# Side-chain swaps in a nanobody against an Lrp/AsnC family regulator

The starting design was a 123-residue nanobody (VHH) that had no reliably predicted position on its target, an Lrp/AsnC family transcriptional regulator from Euryarchaeota. All structures and binding effects described here were computed, and none was measured.

Target sequence, possibly a single domain of the protein: MIAFILCVVQPGTEEDVIEKISNMKNVIEVHELYGEYDMIVKVNVKELGELDILTSSIRRVPGVQMSSTMIKK

Starting nanobody: DVQLVESGGGLVQPGGSLRLSCAASGFTFSSYFMGWFRQAPGKEREFIGAIDSSGDDSYYAVSEWGRFTISRDNSKNTLYLQMNSLRPEDTAVYYCAAVREGISSLSDEYDYWGQGTLVTVSS

In silico complex, binder last:
């Protein structure tokens, strides 16, 4: 199951946030964006339970202000 | 004149299915990404899912995962939402929206909106 977690990140924390998220289990890629979202996180999880845990972990990273999750079909 | 017109809403029993349509005119439909949103009484507008301009890739909110399917027919300038296993919590006004580029879950990023179609899920 491939999903994308879009994050709004506090200015000046981007490098620290990328490093922390990139080291998380099931995270495939982390990319900076221009626009309303600052960052996109591509993840591969087996089920919605794993996705919920990963989303919660990302929102706890200092600097992450909000996130929105989409599942690719 | 850009128009998006939703149809197919109505009263359905819990566990039932419903197919919504969104007829597009006044722009090049095949160049736009399309989204479905809904708004229940007293709540903020909620993202359901989106589909790219070709219809090859679709994206869904986690809460609707597995129950809803988005499709499009570019030859008919029509977007569809197939809703299965409907629950009373799915009662809302359903909106289609169009954006030139980029899939987004944020309603503020969409350029054009329909007027909505009411779906009521009740015994």

Residues are numbered sequentially along each chain, without an antibody numbering scheme. Each variant was made from the best design so far and compared with it.

## Y59R

Replacing Tyr59 in the binder's CDR2 with arginine gave a poorer predicted binder. The swap exchanged an aromatic ring for a flexible, positively charged side chain. Neither version could be placed on the target with confidence, so no particular contact could explain the difference. The starting design was kept.

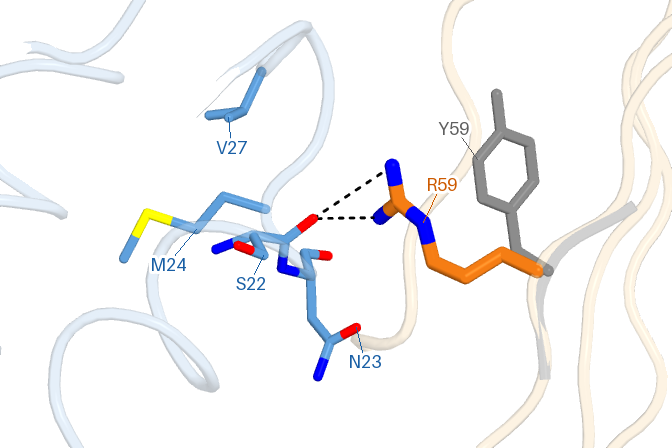
Y59R, with the old binder laid onto the new pose, showing the old side chain in gray, the new one in orange, and target Ser22, Asn23, Met24 and Val27 in blue. Dashes in these pictures mark polar contacts in a single prediction; the description keeps to bonds found in a majority of the models.

## S58E

Glutamate in place of CDR2 Ser58 brought a predicted gain. The nanobody now took up a defined position, with the backbone of its Glu58 hydrogen bonded to the backbone of target Lys73, at the end of the target chain. A bond between backbones does not require a glutamate side chain, so this contact left open why the swap helped. S58E was carried forward.

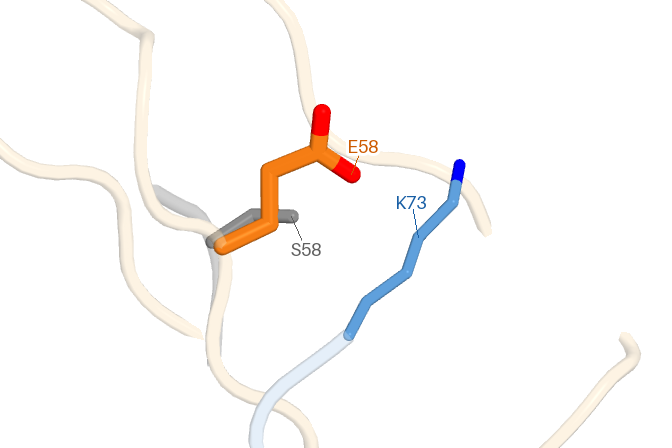
S58E shown with target Lys73.

## S104A

Changing Ser104 in CDR3 to alanine left predicted binding about the same. The serine had only grazed target Tyr37 and Met70, and the alanine just brushed Met70. A close approach between the negative charges of binder Glu109 and target Glu36 also disappeared, with no net benefit. The serine hydroxyl seemed to contribute little, and the swap was not kept.

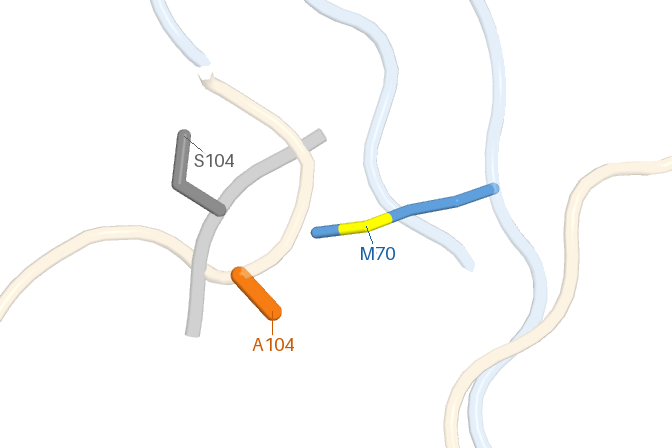
S104A beside target Met70, with the old binder laid onto the new pose.

## D57F

Swapping CDR2 Asp57 for phenylalanine caused a large predicted loss. The aspartate had rested against target Lys72 and formed a salt bridge with it, whereas the variant had no dependable placement. Phenylalanine is bulkier and has no negative charge to offer a lysine, so either the added size or the missing charge pair could have been responsible. Asp57 stayed.

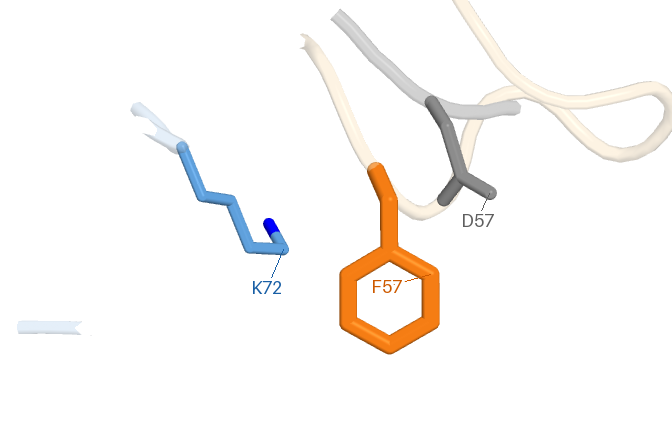
D57F shown with target Lys72.

## G102R

With arginine replacing Gly102 in CDR3, the nanobody was a far better predicted binder. Glycine had made no lasting contact with the target. The arginine reached a target loop, lying against Leu33 and Tyr37 and forming a hydrogen bond to the backbone of Tyr34.

Arginine suits such a site because its long stem can lie along nonpolar side chains while its tip donates hydrogen bonds to exposed carbonyl groups. That combination probably accounted for the gain. G102R joined S58E in the best design so far.

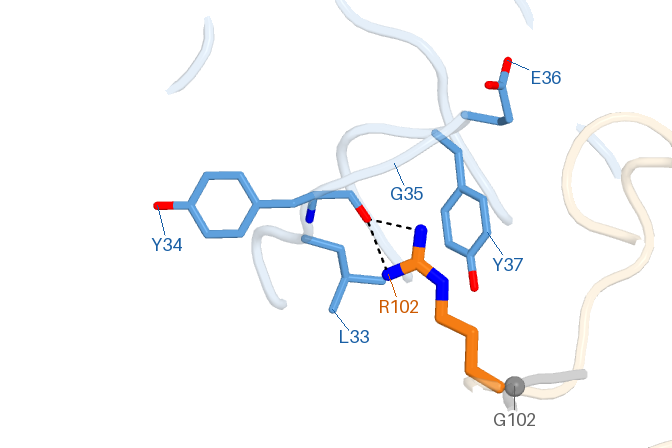
G102R with the target loop from Leu33 to Tyr37.

## S105T

The swap of CDR3 Ser105 to threonine produced a predicted gain. Both residues hydrogen bonded to target Ser68 and sat against Met70, on one of the target's strands. Elsewhere, binder Arg102 picked up a hydrogen bond to target Tyr37.

Threonine keeps the hydroxyl of serine and adds a methyl group, which may have filled space or steadied CDR3. The unchanged partners at position 105 did not settle the cause. S105T was carried forward.

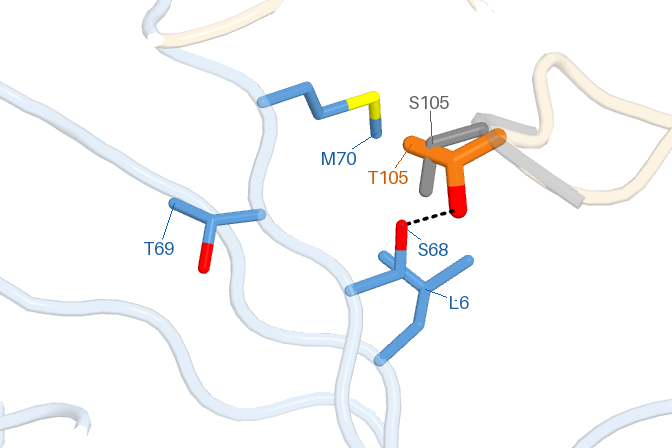
S105T with target Leu6, Ser68, Thr69 and Met70.

## R102L

Leucine in place of CDR3 Arg102 made a far poorer predicted binder. Arginine had hydrogen bonded to the target's Tyr34 backbone and to Tyr37, and had also leaned on Tyr37. Leucine, shorter and with no hydrogen-bond donor in its side chain, found no stable partner.

The effect spread along CDR3, where Asp108 lost its packing against target Glu36 and Glu109 lost its packing against target Tyr37. A new hydrogen bond from binder Thr105 to Tyr37 did not make up the difference, and Arg102 was retained.

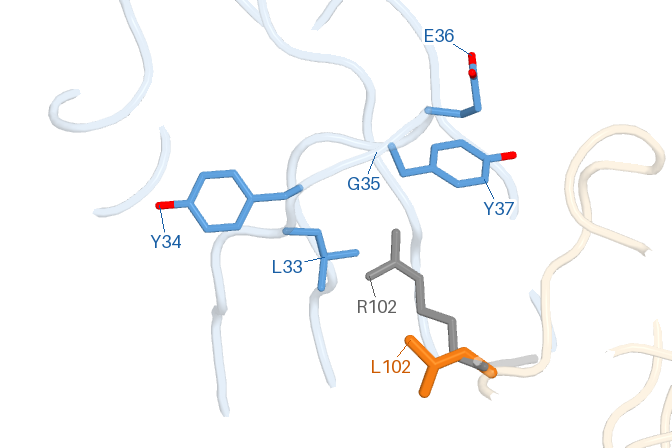
R102L with target Leu33, Tyr34, Gly35, Glu36 and Tyr37.

## E58D, Y59V and S104W

This variant combined E58D and Y59V in CDR2 with S104W in CDR3, and the result was a large predicted loss. Beforehand, binder Glu58 had made the backbone bond to target Lys73, Tyr59 had nestled against target Phe4, Met70 and Lys72, and Ser104 had lightly touched target Leu6 and Tyr37. Afterwards, the nanobody's position was uncertain.

Removing the tyrosine ring and introducing a bulky tryptophan were both plausible causes, but the three swaps could not be judged separately. None was kept.

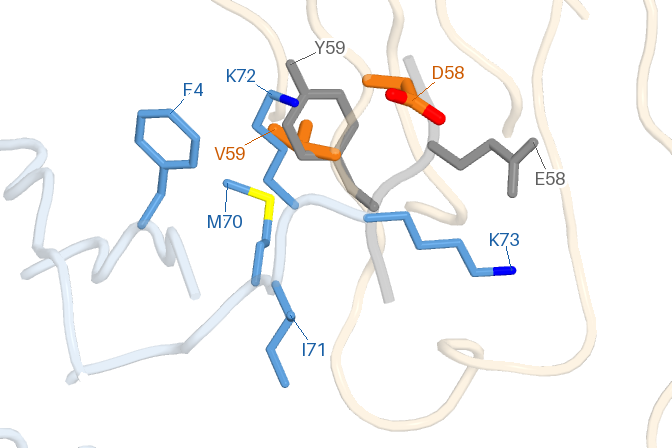
Y59V and E58D with target Phe4 and Met70 through Lys73.

## D57Y, E58A and Y59I

Three adjacent CDR2 swaps, D57Y, E58A and Y59I, gave a much poorer predicted binder. The original stretch had supplied the salt bridge to target Lys72, the backbone bond to Lys73 and the packing across Phe4, Met70 and Lys72. The variant could not be placed reliably.

It had lost both acidic side chains as well as the ring at position 59, so the blame could not be assigned to a single swap. Making this stretch more hydrophobic had not helped, and the variant was set aside.

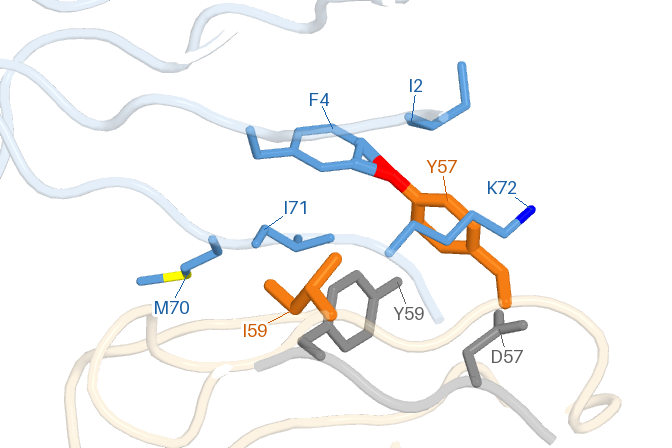
Y59I and D57Y with target Ile2, Phe4, Met70, Ile71 and Lys72.

## E58S

Returning CDR2 Glu58 to serine made no appreciable difference to predicted binding. Serine preserved the backbone hydrogen bond to target Lys73, although the binder's framework residue Trp65 no longer lay against that lysine.

The advantage glutamate had shown in the starting design therefore depended on context. One possible reading was that, with Arg102 and Thr105 now in CDR3, the nanobody held its position without help from this side chain. The best design so far kept Glu58.

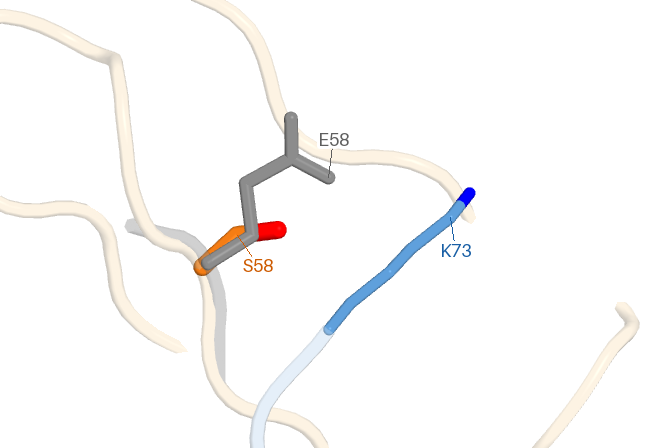
E58S shown with target Lys73.

## D108M

Methionine in place of CDR3 Asp108 was roughly neutral for predicted binding. The aspartate had touched target Glu36, putting like charges close together, and methionine kept the contact without the repulsion. However, binder Arg102 lost its hydrogen bond to target Tyr37, and binder Glu109 stopped packing against the same residue. These effects may have cancelled out. The swap was not adopted.

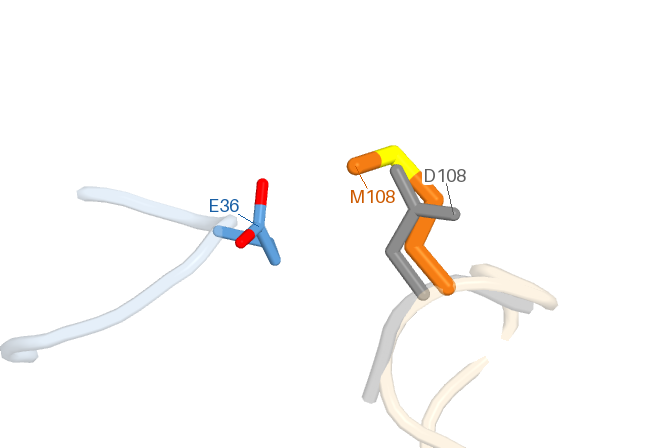
D108M beside target Glu36.

## R102K

Exchanging CDR3 Arg102 for lysine led to a predicted loss. Lysine still bonded to the backbone of target Tyr34 but gave up both the hydrogen bond and the packing with Tyr37. That tyrosine also lost its contact with binder Glu109, while gaining a hydrogen bond from binder Thr105.

The loss was smaller than with leucine. This suggested that a long, positive hydrogen-bond donor did part of the job, and that the broad, flat guanidinium group of arginine did it more fully. Arg102 stayed.

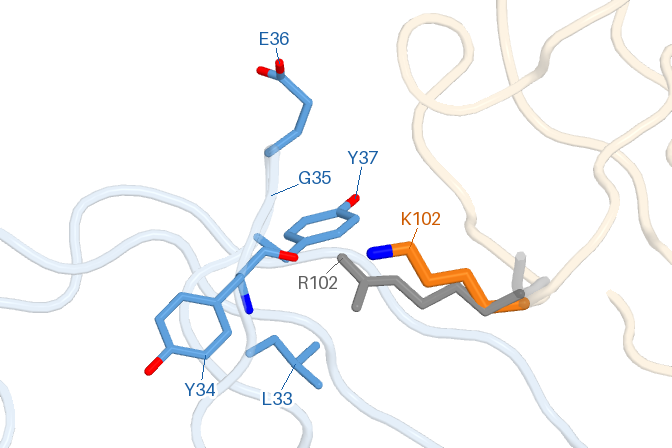
R102K with target residues Leu33 through Tyr37.

## Y59W

Enlarging CDR2 Tyr59 to tryptophan made a far poorer predicted binder. Tyrosine had contacted target Phe4, Met70 and Lys72. Tryptophan kept Met70 and Lys72 and added Ile71, but no longer met Phe4.

Aromatic character alone was evidently insufficient. The larger double ring probably fitted this patch of strands less well, and it also lacked the tyrosine hydroxyl. Tyr59 was retained.

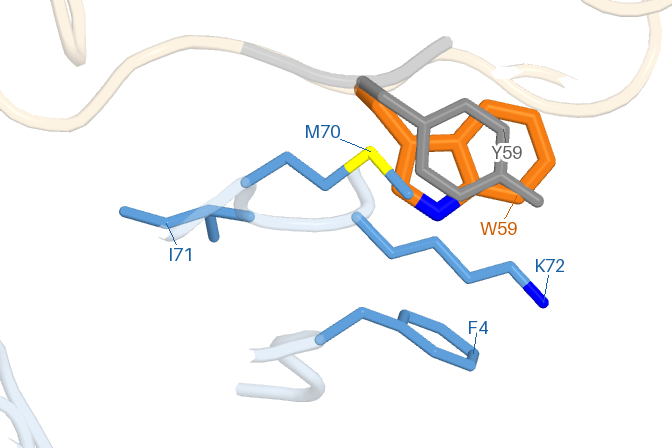
Y59W with target Phe4, Met70, Ile71 and Lys72.

## R102I

Isoleucine in place of CDR3 Arg102 brought a large predicted loss. The contacts with the target's Tyr34 backbone and Tyr37 vanished, and isoleucine made no persistent ones of its own. As with leucine, binder Asp108 and Glu109 lost their packing against target Glu36 and Tyr37, respectively, while binder Thr105 gained a bond to Tyr37.

The matching behavior of these two nonpolar residues supported the inference that position 102 needed reach and a polar tip. The swap was discarded.

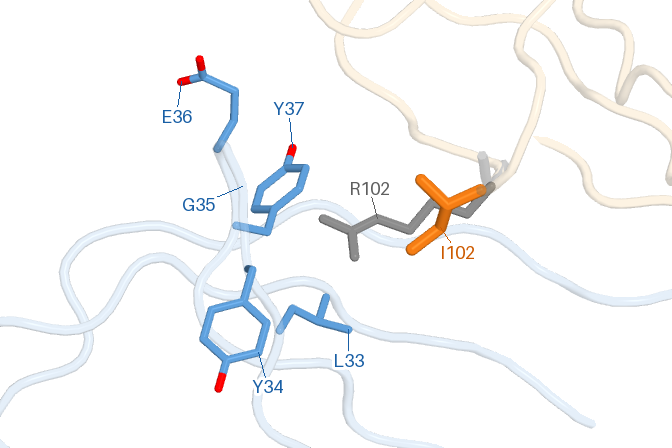
R102I with the target loop spanning Leu33 to Tyr37.

## E101R, L106S and D108K

Together, the CDR3 swaps E101R, L106S and D108K gave a better predicted binder. Glu101 had lacked a steady partner, whereas Arg101 hydrogen bonded to the backbone of target Tyr34. Ser106 lay against target Glu36 and Tyr37, as leucine had. Lys108 kept the contact with Glu36 and removed the like-charge pairing. Target Tyr37 gained a hydrogen bond from binder Thr105 but lost its contacts with binder Arg102 and Glu109.

Turning two acidic residues into basic ones plausibly suited a target loop that carries a glutamate, though no single swap could be credited. All three were carried forward.

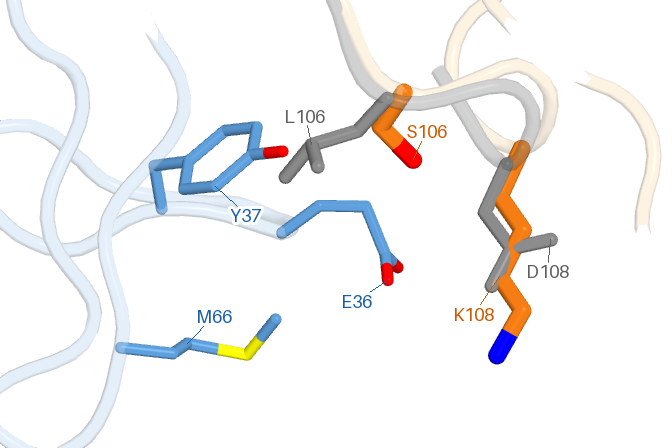
L106S and D108K with target Glu36, Tyr37 and Met66.

## Y59V

On its own, the swap of CDR2 Tyr59 to valine caused a large predicted loss. Tyrosine had spanned target Phe4, Met70 and Lys72, and without it the nanobody had no trustworthy placement. Valine was probably too short to cover that surface. This swap might therefore have been enough to explain the earlier loss with E58D and S104W, although it did not show those two to be harmless. Tyr59 stayed.

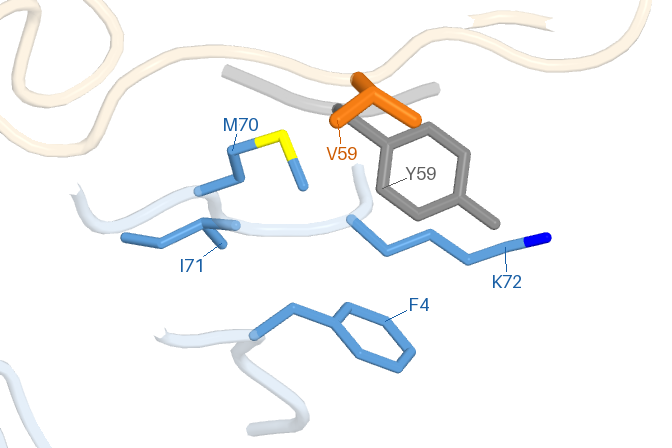
Y59V with target Phe4, Met70, Ile71 and Lys72.

## T105V

With valine replacing CDR3 Thr105, the design was a much poorer predicted binder. Threonine had packed against target Leu6 and Met70 while hydrogen bonding to Tyr37 and Ser68. Valine touched Leu6, Tyr37 and Met70 but could not make those bonds. Binder Arg101 and Glu109 also lost their bonds to the backbones of target Tyr34 and Glu36, and binder Ser106 traded packing against Glu36 for a hydrogen bond.

Valine has nearly the shape of threonine, with a methyl in place of the hydroxyl. The comparison thus pointed to the hydroxyl as important, perhaps also for aligning the rest of CDR3. Thr105 was kept.

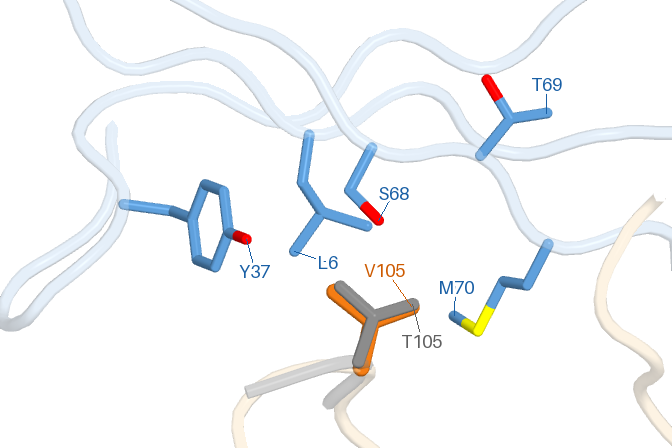
T105V with target Leu6, Tyr37, Ser68, Thr69 and Met70.

## D57E, S104G and T105A

Combining D57E in CDR2 with S104G and T105A in CDR3 resulted in a large predicted loss. Glu57 maintained the packing and salt bridge with target Lys72. Position 104 remained marginal, brushing target Met70 instead of Tyr37. Ala105 still touched target Met70 but lost Leu6 and the hydrogen bonds to Tyr37 and Ser68. The bonds from binder Arg101 and Glu109 to the target backbone disappeared again.

The resemblance to T105V made T105A the leading suspect, but a longer acid or a more flexible glycine could also have contributed. The variant was dropped.

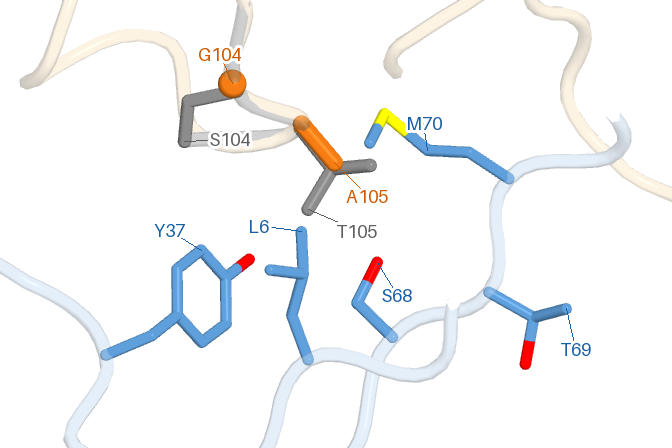
T105A and S104G with target Leu6, Tyr37, Ser68, Thr69 and Met70.

## R101I

Swapping CDR3 Arg101 for isoleucine left predicted binding essentially unchanged. The hydrogen bond to the backbone of target Tyr34 was lost, and isoleucine made no consistent target contact. That bond seemed dispensable, possibly because binder Arg102 also held the Tyr34 backbone. It was therefore unlikely to explain the earlier gain from E101R, L106S and D108K by itself. Arg101 remained.

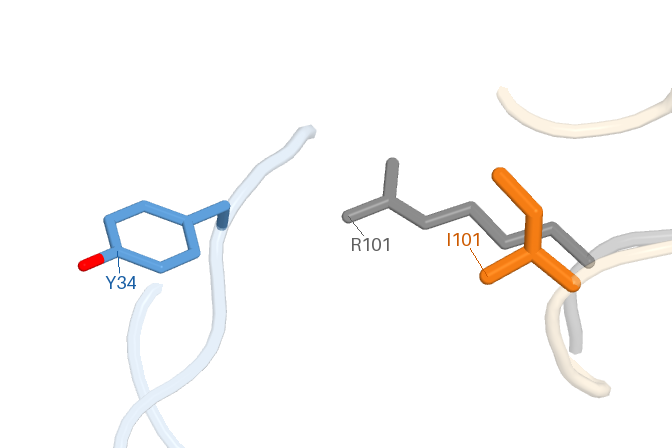
R101I shown with target Tyr34.

## The best design overall

The best design carried S58E, E101R, G102R, S105T, L106S and D108K. It was a far better predicted binder than the start, and its interface was modelled with confidence.

Final sequence: DVQLVESGGGLVQPGGSLRLSCAASGFTFSSYFMGWFRQAPGKEREFIGAIDSSGDDEYYAVSEWGRFTISRDNSKNTLYLQMNSLRPEDTAVYYCAAVRRRISTSSKEYDYWGQGTLVTVSS

CDR2 lay along the end of the target chain, while CDR3 connected the target's strands with its Tyr34 to Tyr37 loop. Binder Ile103 and the framework residue Phe47 added packing around target Met70. Also in the framework, Tyr60 formed a backbone-to-backbone hydrogen bond with target Ile71 and rested on Lys73, Val62 contacted target Thr69 and Ile71, and Trp65 lay against target Met1, Leu48, Ile71 and Lys73. These five binder positions were never varied, so their importance was untested.

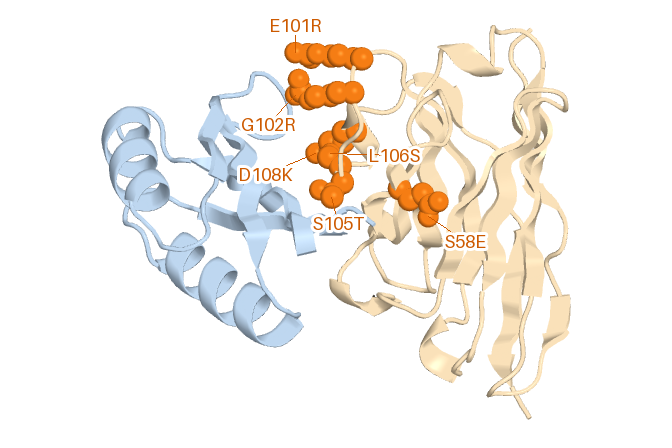
The whole final complex, with the target in pale blue, the binder in pale orange and the side chains that differ from the start as orange spheres.

## What this target wants from a binder

On the target's strands, the predictions favored tyrosine at binder position 59, covering Phe4, Met70 and Lys72, and an acid at 57 to pair with Lys72. Aspartate was the supported choice there, since glutamate kept the salt bridge but appeared only in a losing combination. At 105 they favored threonine, which combined packing against target Leu6 and Met70 with a hydroxyl for Tyr37 and Ser68.

At the target's loop, they favored arginine at binder position 102 to reach the Tyr34 backbone, with lysine only a partial substitute. Arg101, Ser106 and Lys108 were favored as a set, possibly because they made CDR3 less acidic near target Glu36. Positions 58, 101, 104 and 108 each tolerated a single swap, although Glu58 had helped in the starting design.

The predictions argued against aromatic residues at 57, any of the tested replacements for Tyr59, glycine or branched nonpolar residues at 102, and removal of the hydroxyl at 105. At these positions they favored a matching shape and well-placed polar groups over added bulk or hydrophobicity.